# Substitutions in a minibinder against a tail assembly chaperone protein

Target, tail assembly chaperone protein: MLYVDFCAGGRDYKLRLNTRNIVMLEKQIGCNPIAIFGDGDTLPTITSMVAILYASLQYFHHGIGLNEAYDIYDDYIGDGHSASDFIKVILEVYKVSGLLPADASTEEAEKN

Starting minibinder: GEEERAERIARELLEGDDLGEVFLGFLVEFRRLARRDLELAELVVRALQRIYRTEPFESPEAKEIMSKMIFFARRILRKERRRRAQ

Predicted complex (target, then binder):
């Protein structure tokens, strides 16, 4: 099973979105998860990024709540990472979860 | 001409050491470009695609980020085309 390894605060997590957690995330952020990039006039908020982390934790770490997800994000930043580092994590989670294609090298003929 | 200008813009949008910041900055700047000059923005995407297919990358991560930049650039172009058709 595909997932992203994520380390924060000396703890290891496995991140992946399934259909249920994508639906939950859509309700929480009010848009398609892909739309946080490129579909609006603003870049992702920290609220949206932690919502994505929370949803991505549920498949392997069902007992982790939203407040704990905020703590995990804070631990990640405290490890010396930036918000832009987490953007890269989000993009990889989207890829392994099937929300983004694995490769854009094919051709302009890909649907858009 | 316009294709050389588009290639220069494509390379300027790719500048930077932090791939996450490059990605986010690209989205902001490309959206502004598409709003101002849709035809030039379309040429920039073609330049990005050529660079992606033909040039070496410093890392698999850099290649992956560029793949996603192209994906989202196409979404931006589609939205701008729809806006102008209204």
């Amino acid at each position: 099973m595909l997932y992203v390894d994520f380390c924060a605060g000396g703890r290891d997590y496995k991140l992946r979105l399934n259909t249920r957690n994508i639906v939950m995330l859509e309700k929480q952020i009010g848009c398609n998860p892909i739309a946080i990039f490129g579909d609006g006039d603003t870049l992702p908020t920290i609220t949206s990024m932690v919502a994505i982390l929370y949803a991505s934790l549920q498949y392997f770490h069902h007992g982790i709540g939203l407040n704990e997800a905020y703590d995990i994000y804070d631990d990640y930043i405290g490890d010396g990472h930036s918000a832009s580092d987490f953007i890269k994590v989000i993009l990889e989670v989207y890829k392994v979860s099937g929300l983004l294609p694995a490769d854009a090298s094919t051709e302009e003929a890909e649907k858009n | 001409g316009e294709e050389e200008r588009a290639e220069r813009i494509a390379r300027e949008l790719l500048e930077g050491d932090d791939l996450g910041e490059v990605f986010l900055g690209f989205l902001v700047e490309f959206r502004r470009l598409a709003r101002r000059d849709l035809e030039l923005a379309e040429l920039v995407v073609r330049a990005l695609q050529r660079i992606y297919r033909t040039e070496p990358f410093e890392s698999p991560e850099a290649k992956e980020i560029m793949s996603k930049m192209i994906f989202f650039a196409r979404r931006i172009l589609r939205k701008e085309r729809r806006r102008r058709a209204q």

All structures and changes in binding were predicted by computation, and none was checked experimentally.

## Trial 1: p.Arg31Asn and p.Phe71Leu

With p.Arg31Asn and p.Phe71Leu, predicted affinity was far lower than for the starting design, which remained the current lead. The binder's Arg31 had hydrogen-bonded to the backbone of target Gly40, while its Phe71 lay against target Leu100 and Pro101. Shorter side chains might miss these partners, but the variant could not be placed reliably on the target.

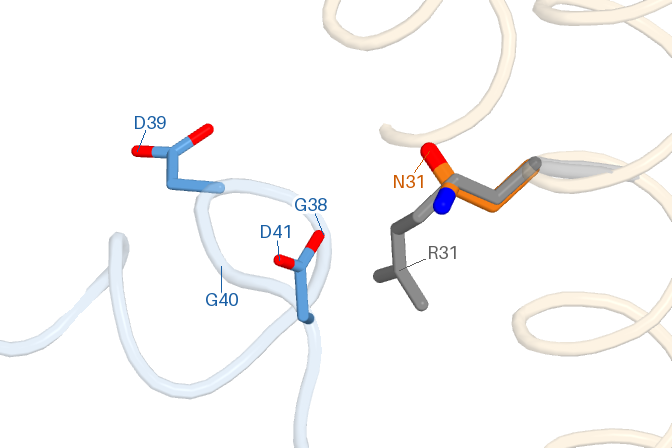
The p.Arg31Asn variant is overlaid on the earlier pose, with the old side chain gray, the new one orange and target Gly38, Asp39, Gly40 and Asp41 blue. Dashes in these pictures mark polar contacts in a single prediction; only those that persist from model to model count as bonds in the text.

## Trial 2: p.Glu61Tyr and p.Ile76Asn

Combining p.Glu61Tyr with p.Ile76Asn gave a much poorer predicted binder. Glu61 had formed a salt bridge with target Lys88, and Ile76 had rested on target Gly38. The pair removed a charge and made a nonpolar position polar, but no dependable pose emerged to show which mattered.

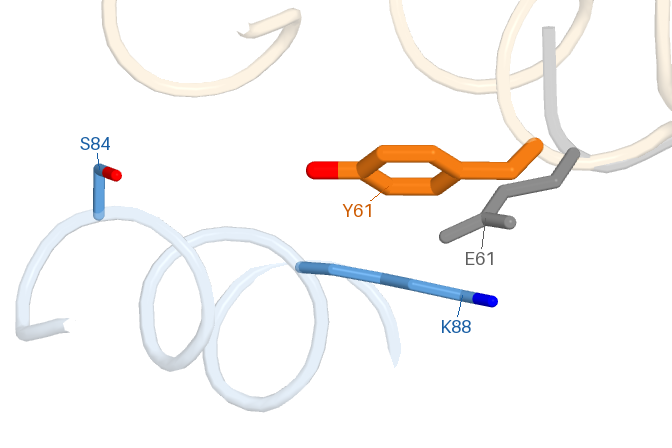
Substitution p.Glu61Tyr is shown with target Ser84 and Lys88.

## Trial 3: p.Phe23Tyr and p.Lys68Asn

Together, p.Phe23Tyr and p.Lys68Asn were predicted to be severely damaging. Tyr23 kept the phenylalanine's contacts with target Phe37, Ile87 and Leu91, possibly at the cost of putting a hydroxyl in hydrophobic surroundings. Asn68 gave up packing on target Leu100 and a hydrogen bond to the Pro101 backbone, instead touching Leu91 and hydrogen-bonding to Lys95.

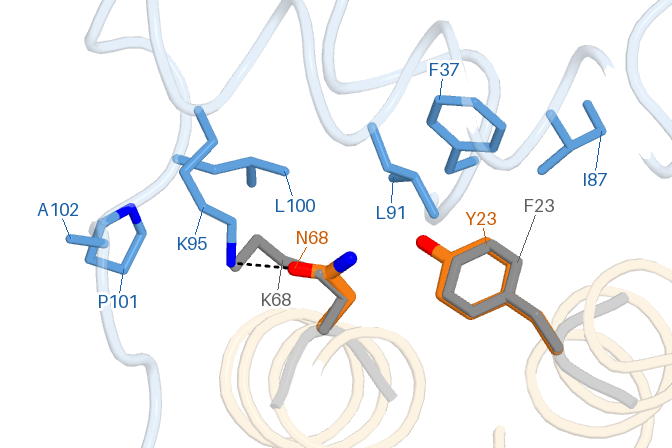
Substitutions p.Phe23Tyr and p.Lys68Asn appear with target Phe37, Ile87, Leu91, Lys95, Leu100 and Pro101.

## Trial 4: p.Gly25Arg and p.Lys68Phe

The variant carrying p.Gly25Arg and p.Lys68Phe was a better predicted binder and became the current lead. Phe68 lacked the lysine's hydrogen bond to target Pro101, but extended its packing from Leu100 to Leu91 and Lys95. A nonpolar ring plausibly suited those leucines and the hydrocarbon stem of Lys95. Position 25 had no lasting target contact before or after, although arginine could have stabilized the binder's second helix.

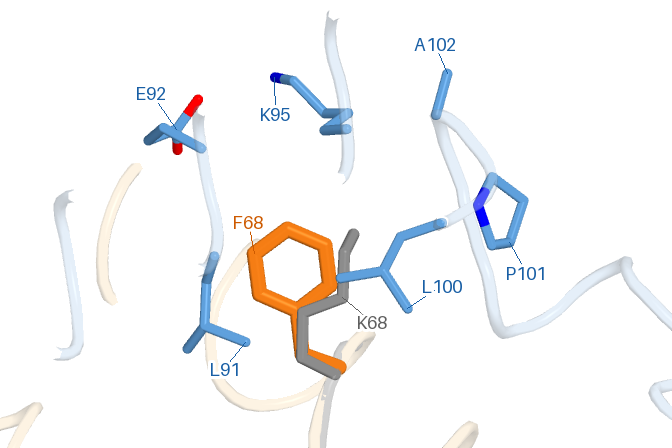
Substitution p.Lys68Phe is drawn among target Leu91, Lys95, Leu100 and Pro101.

## Trial 5: p.Ser67Asp and p.Arg82Gln

Predicted affinity fell far below the current lead's with p.Ser67Asp and p.Arg82Gln. Ser67 had only brushed the target loop from Asp103 to Ser105. Asp67 hydrogen-bonded to that loop's backbone at Ala104 and Ser105, but brought a negative charge close to Asp103, and repulsion may have outweighed the new bonds. Position 82 stayed clear of the target.

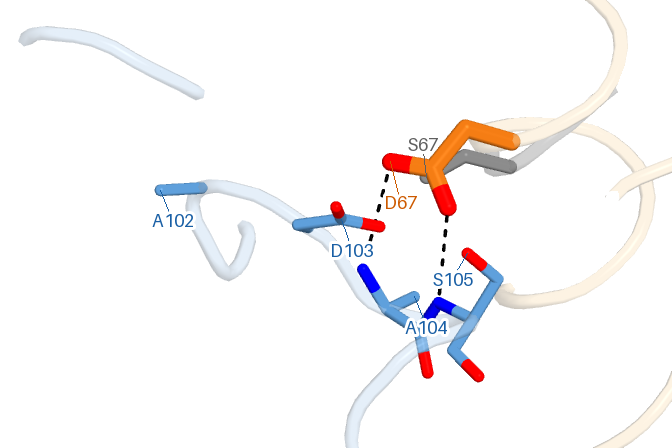
Substitution p.Ser67Asp is shown beside target Asp103, Ala104 and Ser105.

## Trial 6: p.Arg32His and p.Phe71Tyr

The substitutions p.Arg32His and p.Phe71Tyr were predicted to be tolerated, with no clear change, and were not kept. Tyr71 covered target Leu100, Pro101 and Ala104 just as phenylalanine had, suggesting that this site could accommodate a hydroxyl on the ring. Neither residue at position 32 engaged the target steadily.

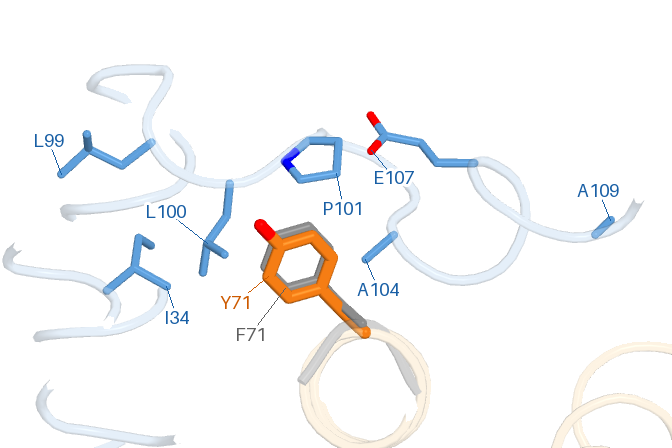
Substitution p.Phe71Tyr appears with target Leu100, Pro101 and Ala104.

## Trial 7: p.Phe23Met and p.Arg74Glu

Introducing p.Phe23Met and p.Arg74Glu made a far poorer predicted binder. Met23 retained target Leu91 but lost Phe37 and Ile87, perhaps because a flexible chain could not replace a broad ring. Arg74 had grazed target Glu107, Glu108 and Ala109, whereas Glu74 made no stable contact. Reversing the charge near this acidic stretch may have added to the loss.

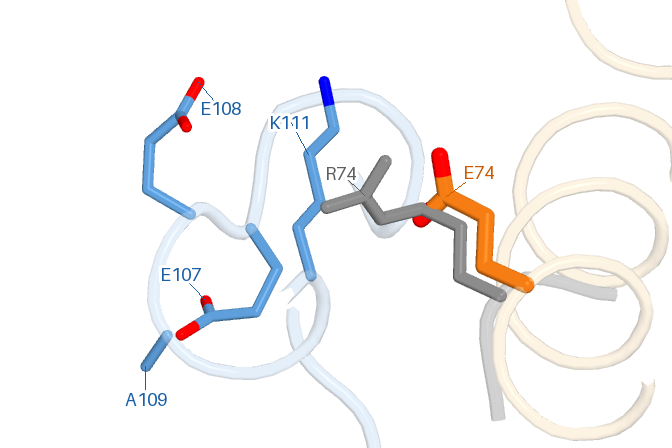
Substitution p.Arg74Glu is drawn near target Glu107, Glu108 and Ala109.

## Trial 8: p.Arg32Lys and p.Phe68Arg

Predicted affinity was lower with p.Arg32Lys and p.Phe68Arg. Arg68 still reached target Leu91 and Leu100 and added a hydrogen bond to the Pro101 backbone, but packing on Lys95 gave way to two positive charges close together. That exchange seemed the likelier cause, since position 32 again lay outside the interface.

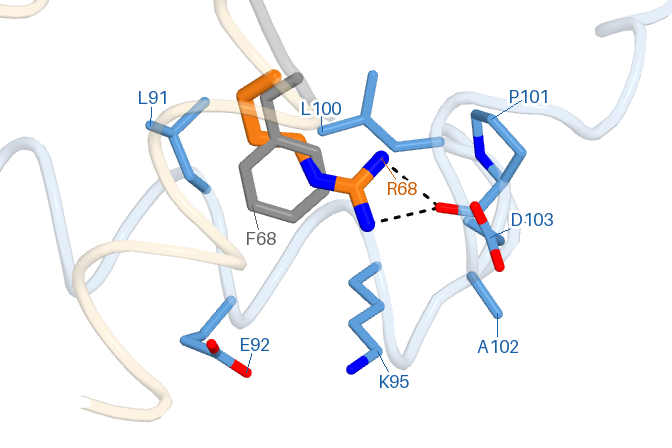
Substitution p.Phe68Arg is shown with target Leu91, Lys95, Leu100 and Pro101.

## Trial 9: p.Met66Ala and p.Lys79Leu

The pairing of p.Met66Ala and p.Lys79Leu was predicted to be advantageous, and this design took over as the current lead. Lys79 had held no steady contact in the preceding lead. Leu79 settled against target Asp39, and binder Ile76 regained its packing on Gly38, so leucine may have helped seat the fourth helix against this loop. Position 66 made no persistent target contact either way, though a contribution from alanine could not be excluded.

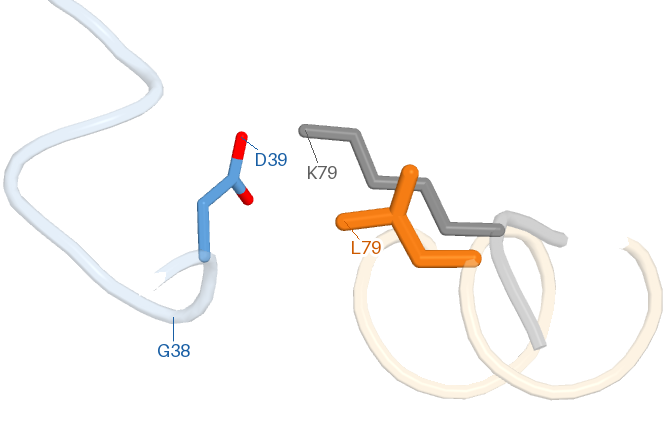
Substitution p.Lys79Leu appears beside target Gly38 and Asp39.

## Trial 10: p.Glu58Pro and p.Arg74Phe

Predicted affinity hardly moved with p.Glu58Pro and p.Arg74Phe, so the current lead stood. Phe74 traded the arginine's hydrogen bond to the target Ala104 backbone for packing on Ala109 and Glu110. Binder Arg46 gained a salt bridge with target Glu110, while binder Ile76 left Gly38, and these changes may have cancelled out. Position 58, in a binder loop, remained away from the target.

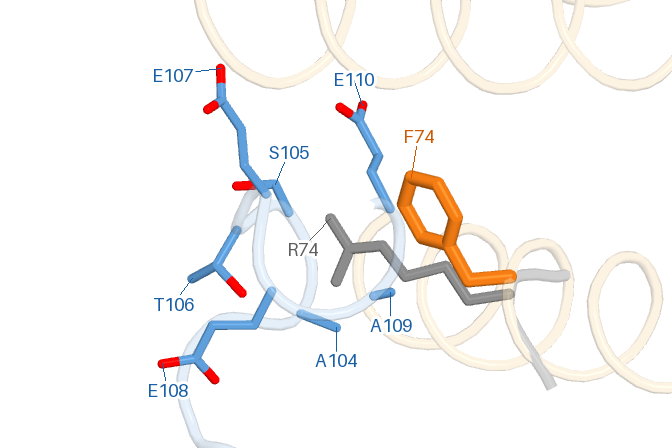
Substitution p.Arg74Phe is drawn with target Ala104, Ala109 and Glu110.

## Trial 11: p.Ser67Gly and p.Phe68Tyr

The design with p.Ser67Gly and p.Phe68Tyr was a poorer predicted binder. In the current lead, Ser67 hydrogen-bonded to the backbone of target Ala104; glycine lost that bond and may also have loosened the helix. Tyr68 kept target Leu91 and Leu100 but no longer packed on Lys95. Binder Tyr52, Arg74 and Ile76 lost contacts too.

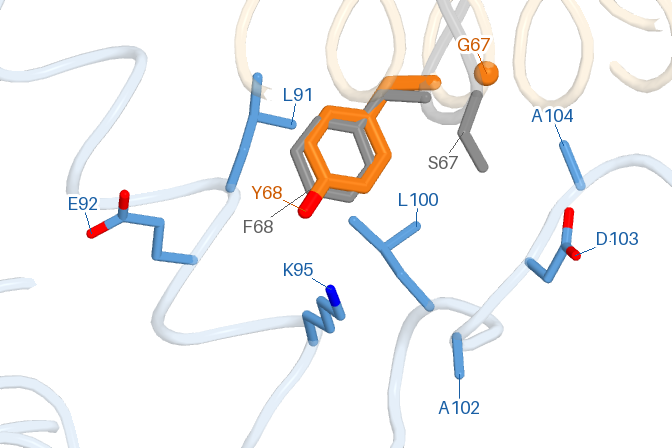
Substitutions p.Phe68Tyr and p.Ser67Gly are shown with target Leu91, Lys95, Leu100 and Ala104.

## Trial 12: p.Leu24Met and p.Arg75Gln

Predicted affinity was much lower after p.Leu24Met and p.Arg75Gln. Met24 preserved the leucine's packing on target Leu43 and Ile87 and also reached Ser84. Gln75, shorter and neutral, lost both the salt bridge to target Asp39 and the packing on Ile34, which made it the more probable source of the drop.

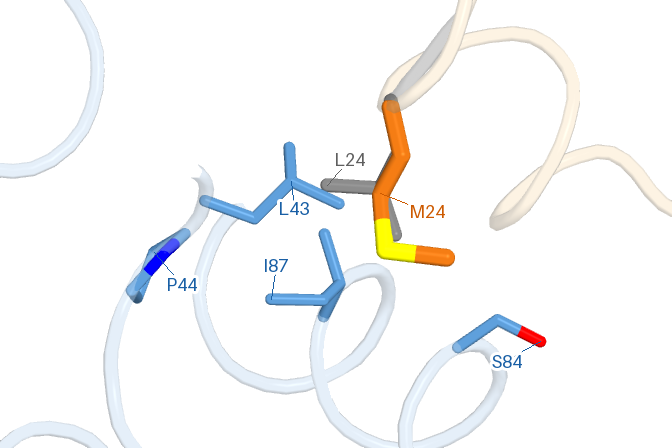
Substitution p.Leu24Met appears with target Leu43, Ser84 and Ile87.

## Trial 13: p.Glu21Lys and p.Ile76Ala

Jointly, p.Glu21Lys and p.Ile76Ala were predicted to be neutral, and neither was carried forward. Position 21 only skimmed target Ser84 with either charge. Ala76 lost the contact with target Gly38, and binder Arg31 and Arg74 lost their hydrogen bonds to the target backbone, suggesting that these interactions were dispensable here.

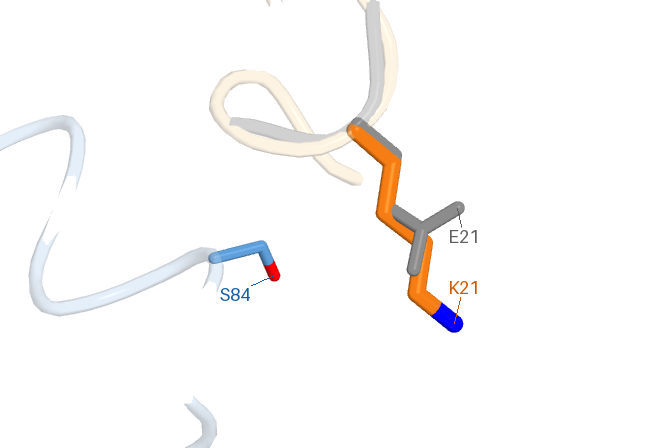
Substitution p.Glu21Lys is drawn next to target Ser84.

## Trial 14: p.Leu19Ile and p.Phe68Tyr

The combination of p.Leu19Ile and p.Phe68Tyr was predicted to be damaging. Ile19 packed against target Lys88, which leucine had scarcely reached. Tyr68 again lost target Lys95, and binder Tyr52 and Ser67 lost hydrogen bonds to Asp103 and Ala104. A decline with two different companion substitutions pointed toward the tyrosine, without isolating it.

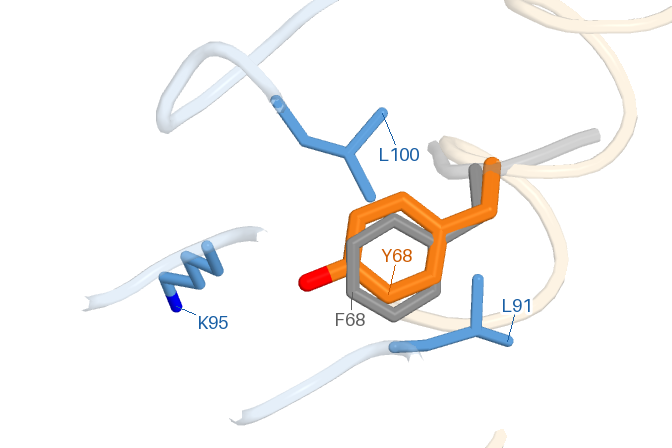
Substitution p.Phe68Tyr is shown against target Leu91, Lys95 and Leu100.

## Trial 15: p.Phe68Trp and p.Arg74Lys

A poorer predicted binder resulted from p.Phe68Trp and p.Arg74Lys. Trp68 kept target Leu91, Lys95 and Leu100, and Lys74 kept the hydrogen bond to the Ala104 backbone, so the contacts did not explain the decline. The larger ring may simply have fitted less well.

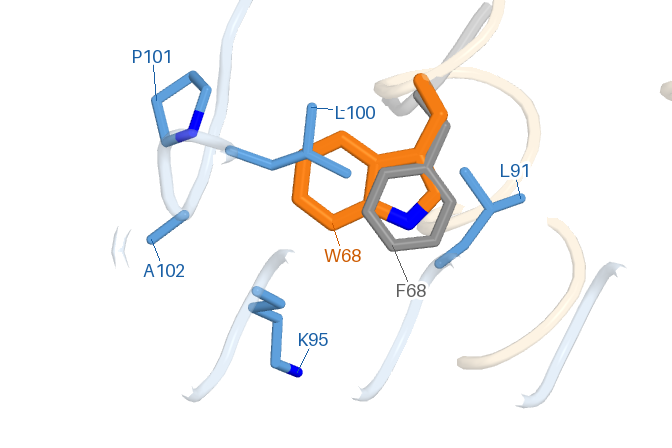
Substitution p.Phe68Trp appears among target Leu91, Lys95 and Leu100.

## Trial 16: p.Ile65Tyr and p.Ile76Val

With p.Ile65Tyr and p.Ile76Val, predicted affinity was lower. Tyr65 pressed on target Lys88 and Leu91, which isoleucine had merely approached, while Val76 drew back from Gly38. Binder Asp18 and Ser67 lost hydrogen bonds to target Ser84 and Ala104. Because alanine had been tolerated at position 76, crowding by the tyrosine seemed the more plausible explanation.

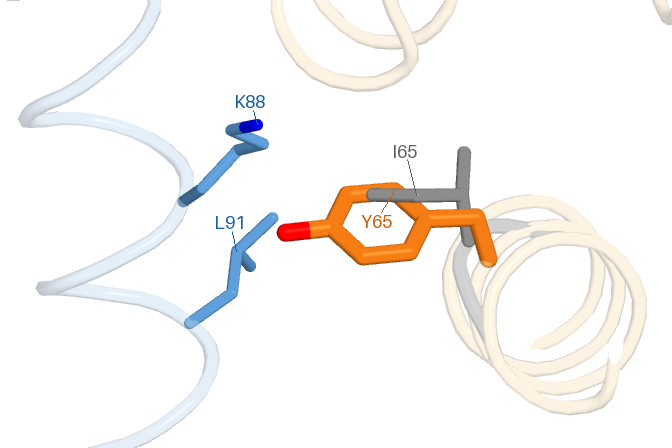
Substitution p.Ile65Tyr is drawn with target Lys88 and Leu91.

## Trial 17: p.Val28Met and p.Ile70Ser

The variant with p.Val28Met and p.Ile70Ser was about as good a predicted binder as the current lead and did not replace it. Met28 lay on target Leu43 as valine had, preserving a hydrophobic pairing. Position 70 was only in glancing contact with target Ser105 before and after, so a small polar residue probably cost little.

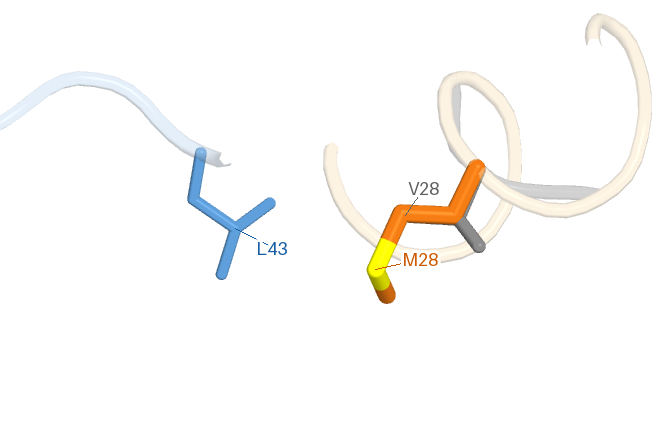
Substitution p.Val28Met is shown beside target Leu43.

## Trial 18: p.Glu64Leu and p.Phe71Leu

Making p.Glu64Leu and p.Phe71Leu was predicted to be highly damaging. Leu64 replaced a like-charge approach to target Glu92 with packing, but forfeited the salt bridge to Lys95. Leu71 touched target Pro101 and Ala104 but lost Leu100, and binder Arg75 lost its salt bridge with Asp39. Both Leu71 variants had fared very badly, whereas tyrosine was tolerated, suggesting a need for an aromatic ring.

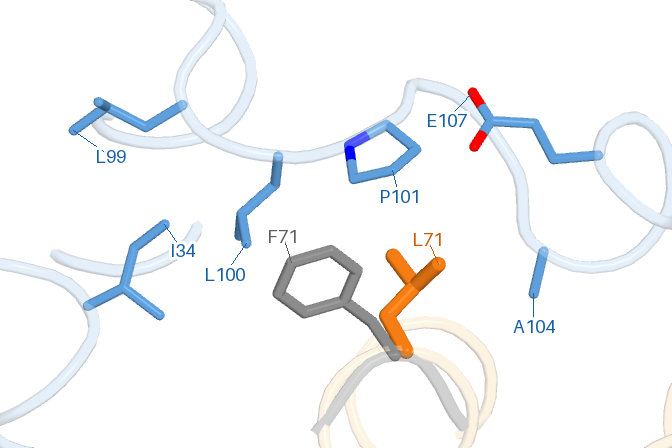
Substitution p.Phe71Leu appears with target Leu100, Pro101 and Ala104.

## The final design

The best design came from trial 9 and carried p.Gly25Arg, p.Met66Ala, p.Lys68Phe and p.Lys79Leu. It was a far better predicted binder than the starting design, with a confidently modelled interface.

Final sequence: GEEERAERIARELLEGDDLGEVFLRFLVEFRRLARRDLELAELVVRALQRIYRTEPFESPEAKEIASFMIFFARRILRLERRRRAQ

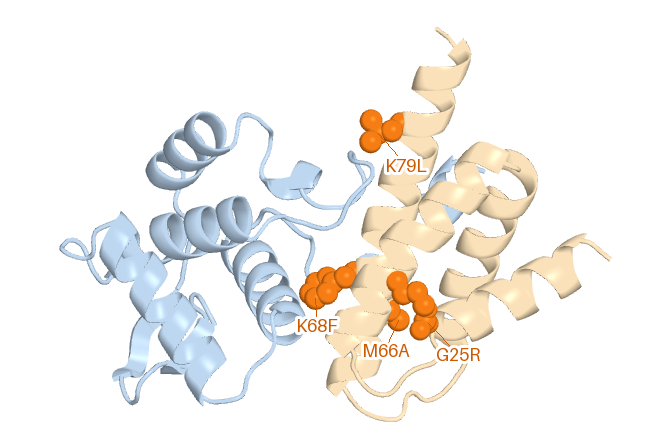
The whole final complex shows the target in pale blue, the binder in pale orange and the side chains that differ from the start as orange spheres.

## What this target wants from a binder

The predictions favored a hydrophobic center, with binder Phe23, Phe68, Phe71 and Phe72 covering target Ile34, Phe37, Leu91, Leu100 and Pro101. Phenylalanine fared best at binder positions 23 and 68, while 71 also accepted tyrosine; 72 was never varied. Nonpolar binder residues at 24, 27 and 28 extended this surface to target Leu43 and Ile87, and Leu79 met the Asp39 loop.

Around that center, the predictions favored binder Arg75 opposite target Asp39, binder Glu64 opposite target Lys95, and a small neutral hydrogen-bonding residue, serine, at binder position 67. They argued against acidic residues at binder positions 67 and 74, positive charge, a hydroxyl or extra bulk at 68, a large ring at 65, and loss of the ring at 23 or 71. Added contacts did not reliably raise predicted affinity. Since every substitution was tested in a pair, these preferences for individual positions remained inferences.